Biochemist: The target is a DUF2007 domain-containing protein from Christensenella, possibly just one domain of it, and the binder is a nanobody, numbered sequentially along its chain.

Target: MIPCRRQEILKTPSVQKFSEVKNFLASKQILCDYSIDYRCHTGKCGEMRHLYVRDADYTRACEALRVILGAG

Starting nanobody: QVQLVESGGGLVQAGGSLTLSCVASGRTDDIYSMGWFRQAPGKEREFVAAINWRSGTTNYADSVKGRFTISRDDAKNTVYLQMNSLKPEETAVYYCAANLNKNLPTIALFYDYWGQGTQVTVSS

Predicted complex (target, then binder):
Amino acid sequence: MIPCRRQEILKTPSVQKFSEVKNFLASKQILCDYSIDYRCHTGKCGEMRHLYVRDADYTRACEALRVILGAG
Amino acid sequence: QVQLVESGGGLVQAGGSLTLSCVASGRTDDIYSMGWFRQAPGKEREFVAAINWRSGTTNYADSVKGRFTISRDDAKNTVYLQMNSLKPEETAVYYCAANLNKNLPTIALFYDYWGQGTQVTVSS
């Protein structure tokens, strides 16, 4: 069985950033998958959201994000 | 989380030099790269420089290449921005930022943690 291959395109604690990037990639017809890590540090707990694209889509996704977000 | 504190800003004459510092504390093992951004009054925040926390690989905005150098001191969780040959148009608030993502080091969206900023003023 060939392992499912995906690449992380975004890791963020921000629900707003996660939703915006996920929706944008979906609008470009780039299939996204995600996971949520629940982490506690010194009594404070938070969520870390991970957004993935397929390996084949990674370069296209990066280019799309660079165009919409601008370049420095 | 991660806390960032900038220092080293001030007033300098055109052609002069300054070194900015940024100390990171808290959950710093999540940091992939550190960057500097700047914002002049009435303008959008723009990328200046970034350094990969482990490899030391650097990225610079075209406008500062050859004049600015970003570096790190791993023992102190500190990043420096050496700014040489400063121009009046580089007057801005300079922000240190931490990026948890391995990609797109020039895009502010990917930086989740930001300092309060330090003012740099370059007089003509």

What does the site look like?

Structural biologist: It spans helices bearing K17, V21, Y58, C62, L65, R66 and L69, strands bearing I9 to T12, R39, H41 and M48, and a loop with P13. All structures and binding effects here are computed, not measured. Each mutant is built on the best design so far and compared with it.

Biochemist: The starting nanobody has no reliable pose, so its CDR3 residue L109 has no known partners. If we swap in L109F, does it hold the target any differently?

Structural biologist: Yes, it is predicted to hold on far better. F109 packs against the target's K17, V21 and L69, and its backbone hydrogen-bonds to K17. The ring probably fills this largely greasy patch better than leucine. We keep it.

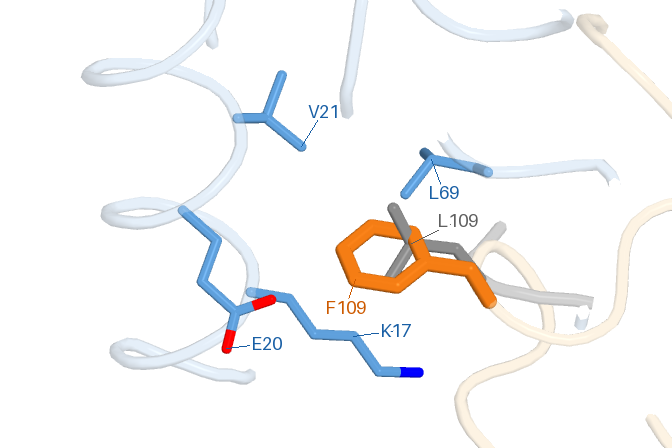
L109F beside target K17, E20, V21 and L69, with the old side chain gray, the new one orange and target residues blue. Only one of the repeated predictions is pictured each time, with dashes for its possible hydrogen bonds; the text counts only contacts that most of the models share.

Biochemist: In CDR3, N103 hydrogen-bonds to the target's Y58 and I9 backbone. Tell me if N103T, together with F109I at that greasy patch, compromises binding.

Structural biologist: Yes, predicted binding is badly compromised, and no convincing pose remains. Shorter, branched side chains may miss both sets of partners, but we can't separate the two replacements.

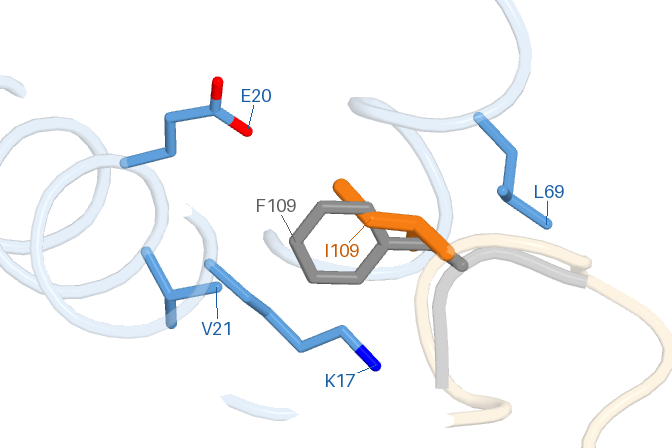
F109I beside target K17, E20, V21 and L69.

Biochemist: T106 in CDR3 makes no lasting target contact. Does T106D leave affinity intact?

Structural biologist: No, predicted affinity drops sharply and the pose becomes uncertain. Contacts don't explain this; the new charge might disturb the loop.

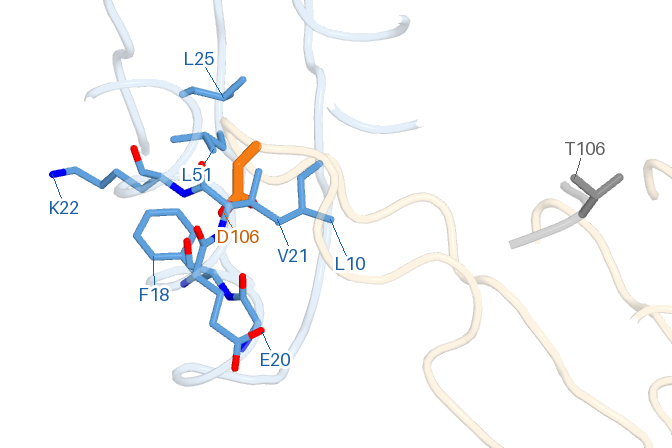
T106D overlaid on the earlier pose, near target residues including L10, K17, E20 and V21.

Biochemist: R27 in CDR1 rests on the target's H41, close to the like charge of its R39. How's binding affected by R27L?

Structural biologist: Very negatively, in the prediction, with no dependable pose. Removing the repulsion evidently isn't enough; leucine's branched shape may fit poorly.

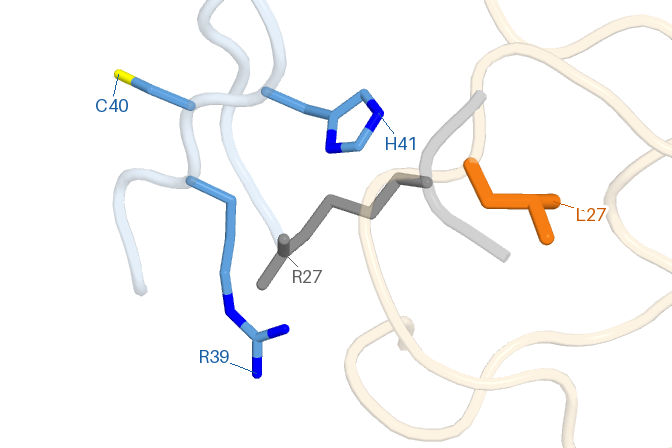
R27L overlaid on the earlier pose, beside target R39, C40 and H41.

Biochemist: Back to N103 and its hydrogen bonds to target I9 and Y58. How would you describe the impact of N103Y?

Structural biologist: Strongly negative, most likely. Y103 finds no stable partner and the pose shifts. The binder's L104 and I107 come off target R66, and its F110 off L65. This spot seems to suit asparagine's compact amide.

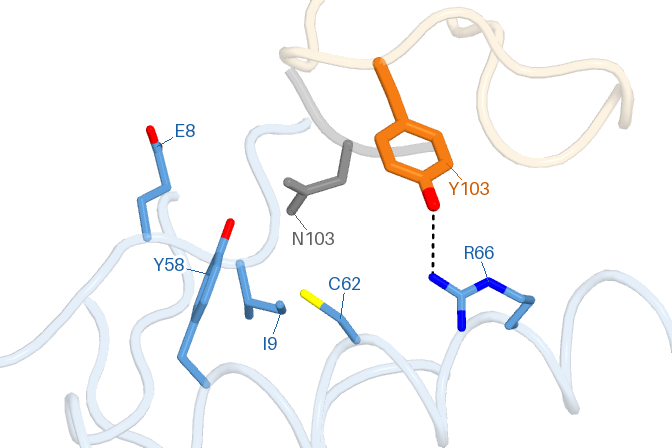
N103Y beside target E8, I9, Y58, C62 and R66.

Biochemist: L104 in CDR3 lies against target L65 and R66. Is the L104I mutant worse at binding than the best design so far?

Structural biologist: Yes, it is predicted to be far worse, without a trustworthy pose. Isoleucine is just as greasy, so its branching near the backbone may be the trouble.

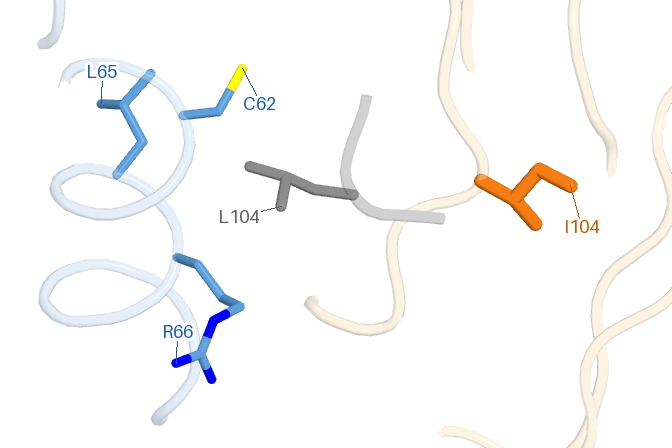
L104I overlaid on the earlier pose, beside target C62, L65 and R66.

Biochemist: G26 in CDR1 only grazes target H41. With G26A, does the binder hold on any differently?

Structural biologist: Not really; the prediction is much the same. Alanine also just brushes H41, so there seems to be room for a methyl, though the binder's F110 loses contact with target L65. We stay with glycine.

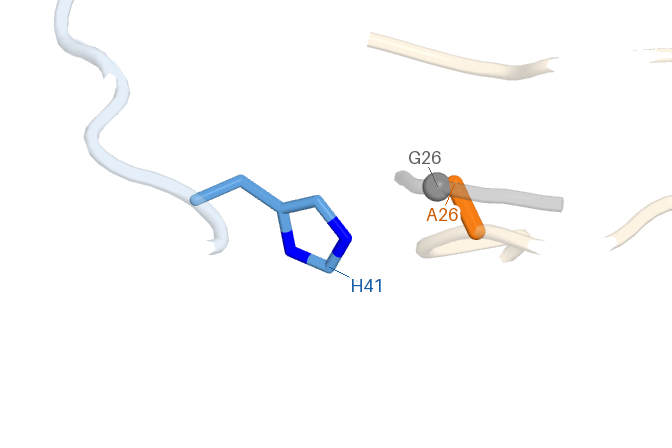
G26A beside target H41.

Biochemist: F109 covers target K17, V21 and L69. Tell me if F109Q compromises binding.

Structural biologist: Yes, severely, by the prediction, and no clear pose emerges. Glutamine could still offer the backbone hydrogen bond, which suggests the ring's packing is what matters.

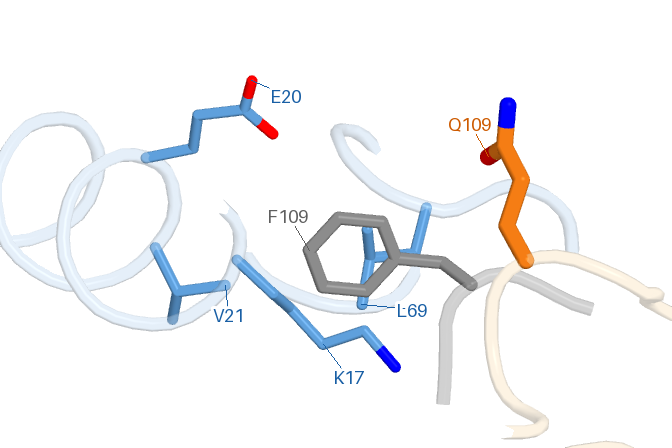
F109Q beside target K17, E20, V21 and L69.

Biochemist: Its neighbor F110 nestles against target L10, L65 and L69. Does F110Y leave affinity intact?

Structural biologist: No, computed affinity falls steeply and the pose is unresolved. Among leucines, the added hydroxyl probably lacks room or a hydrogen-bond partner.

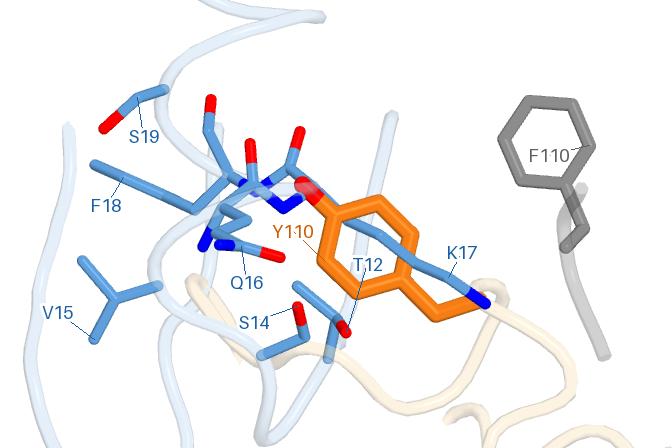
F110Y overlaid on the earlier pose, near target T12 and S14 through S19.

Biochemist: R27 sits by target H41 and R39, while S55 in CDR2 has no consistent contact. How's binding affected by R27M with S55G?

Structural biologist: Positively, according to the prediction. M27 packs on both R39 and H41, and G55 stays clear of the target. The binder's D30 gains a salt bridge to target K11 and packs on R39, while its N103 loses the bond to Y58. Unbranched, neutral methionine may relieve repulsion while fitting where leucine doesn't, but neither replacement appears alone, so the credit is uncertain. Both carry forward.

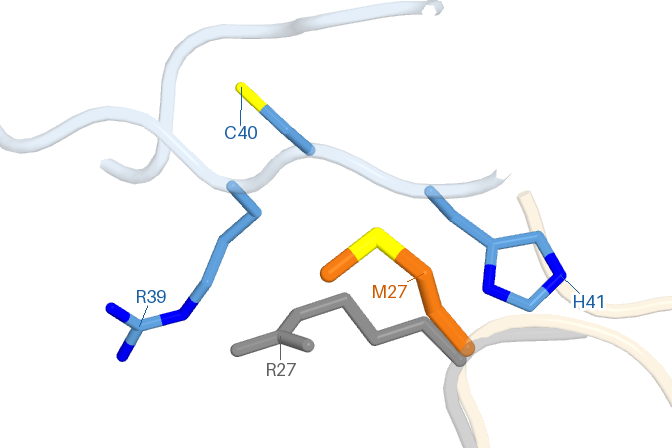
R27M beside target R39, C40 and H41.

Biochemist: Y111 in CDR3 hydrogen-bonds to target K17 through its backbone. How would you describe the impact of Y111T?

Structural biologist: Very negative, most likely, with no credible pose. A backbone contact doesn't explain that; perhaps the tyrosine supports the loop's shape.

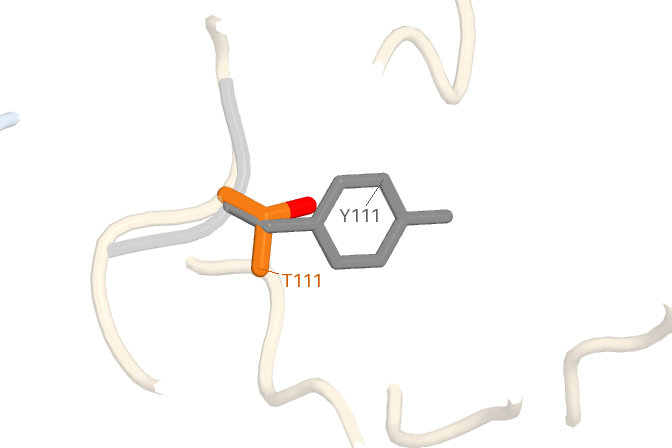
Y111T, with no target residue near enough to draw.

Biochemist: Consider F109 again, on target K17, V21 and L69. Is the F109E mutant worse than the best design so far?

Structural biologist: Yes, predicted binding is far worse, and the binder has no settled position. Pairing with K17 looks plausible, but glutamate would bring charge to a greasy patch near target E20. Like glutamine, it presumably can't replace the ring.

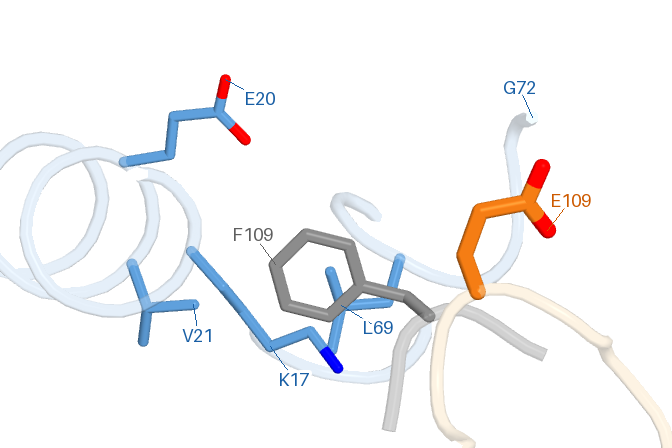
F109E beside target K17, E20, V21, L69 and G72.

Biochemist: L104 still touches target L65 and R66. If we swap in L104F, does the hold change?

Structural biologist: Yes, it is predicted to hold on better. F104 keeps both contacts and adds target C62. The binder's N103 regains its bond to Y58 but loses the one to I9. A flat ring probably covers more of the helix, without isoleucine's early branch. This becomes the best design so far.

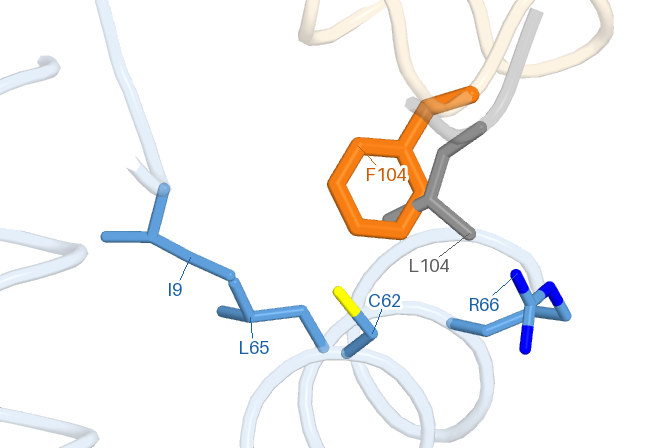
L104F beside target I9, C62, L65 and R66.

Biochemist: In CDR3, L100 leans on target M48, and N103 now touches C62 as well as bonding to Y58. Tell me if L100W with N103V compromises binding.

Structural biologist: Yes, predicted binding suffers heavily. W100 reaches target K11 and P13 besides M48, but V103 only packs on I9, and the binder's F110 leaves L65. Extra contacts don't guarantee improvement. Losing asparagine's hydrogen bonding fits the other mutants at 103, though tryptophan could share the blame.

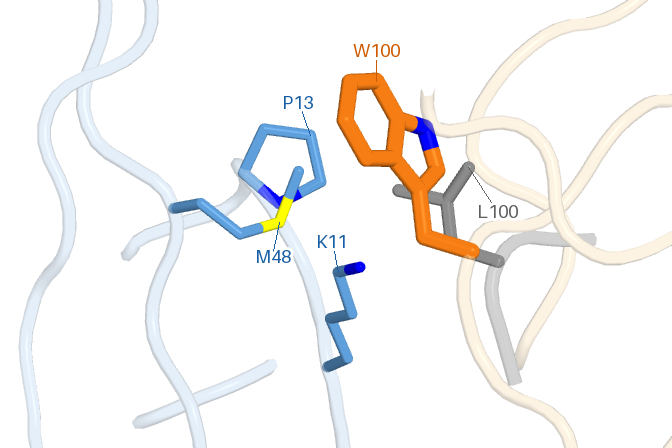
L100W beside target K11, P13 and M48.

Biochemist: Y111 still has its backbone bond to target K17. Does Y111W leave affinity intact?

Structural biologist: No, expected affinity plunges, and the pose can't be pinned down. Contacts again offer no explanation. With smaller and larger side chains both faring badly, tyrosine may have a specific fit within the nanobody.

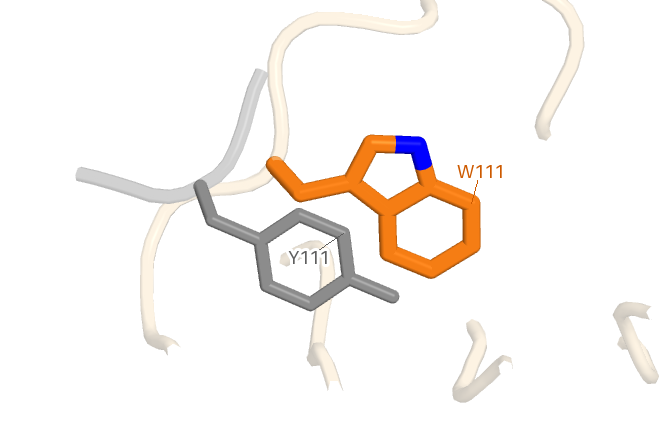
Y111W, with no target residue near enough to draw.

Biochemist: Y113 in CDR3 just skims target P13. How's binding affected by Y113F?

Structural biologist: It isn't, really, in the prediction. Phenylalanine makes the same glancing contact, so the hydroxyl seems dispensable. We stay with tyrosine.

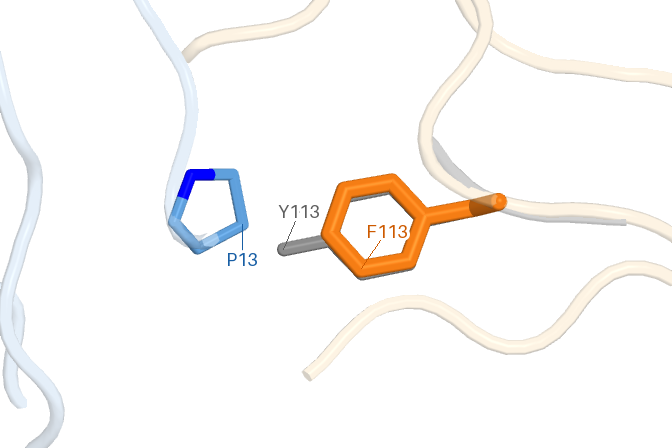
Y113F beside target P13.

Biochemist: T57 in CDR2 has no regular partner on the target. How would you describe the impact of T57R?

Structural biologist: Negligible, most likely. The binder's D30 picks up contact with target M48, but R57 stays out of the interface, which probably explains the tolerance. It isn't carried forward.

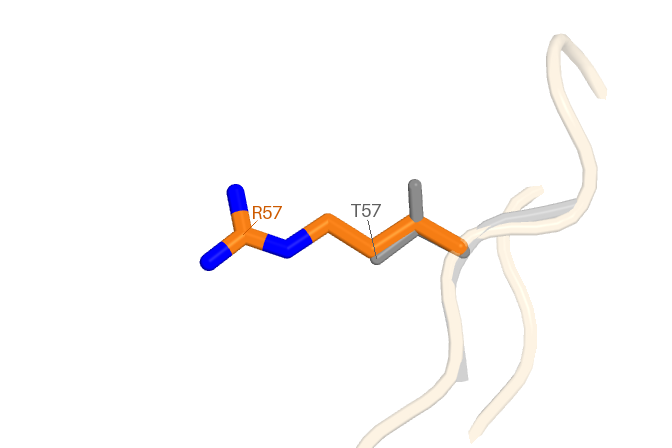
T57R, with no target residue near enough to draw.

Biochemist: Which design comes out best overall?

Structural biologist: The one with R27M, S55G, L104F and L109F. It is predicted to bind far better than the start, with a confidently modelled interface.

Final nanobody: QVQLVESGGGLVQAGGSLTLSCVASGMTDDIYSMGWFRQAPGKEREFVAAINWRGGTTNYADSVKGRFTISRDDAKNTVYLQMNSLKPEETAVYYCAANLNKNFPTIAFFYDYWGQGTQVTVSS

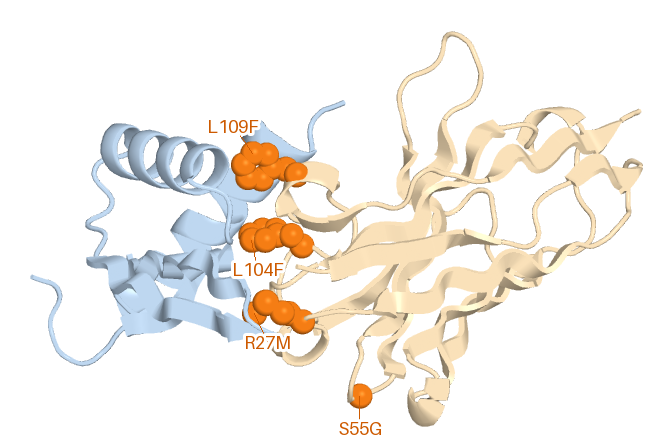
The final complex, with the target pale blue, the binder pale orange and side chains that differ from the start as orange spheres.

Biochemist: So what does this target want from a binder?

Structural biologist: The predictions favor a hydrophobic CDR3 spread over its helices: F104 on target C62, L65 and R66, F109 on K17, V21 and L69, and F110 on L10, L65 and L69. The binder's I107 adds packing on R66, L69 and G70, and its L100 on M48.

Polar contacts accompany that packing. The binder's N103 bonds to target Y58, N101 to the K11 backbone, and the backbones of F109 and Y111 to K17. Acidic side chains meet the target's positive charges: D30 pairs with K11 and R39, and D112 with K17 while also bonding to T12. Against target R39 and H41, the favored design has methionine at 27, accompanied by glycine at 55.

The predictions argue against polar or charged side chains at binder position 109, a hydroxyl at 110, isoleucine at 104, leucine at 27, aspartate at 106, and replacing N103 or Y111. Positions 26, 57 and 113 tolerate the replacements tried, with no predicted gain.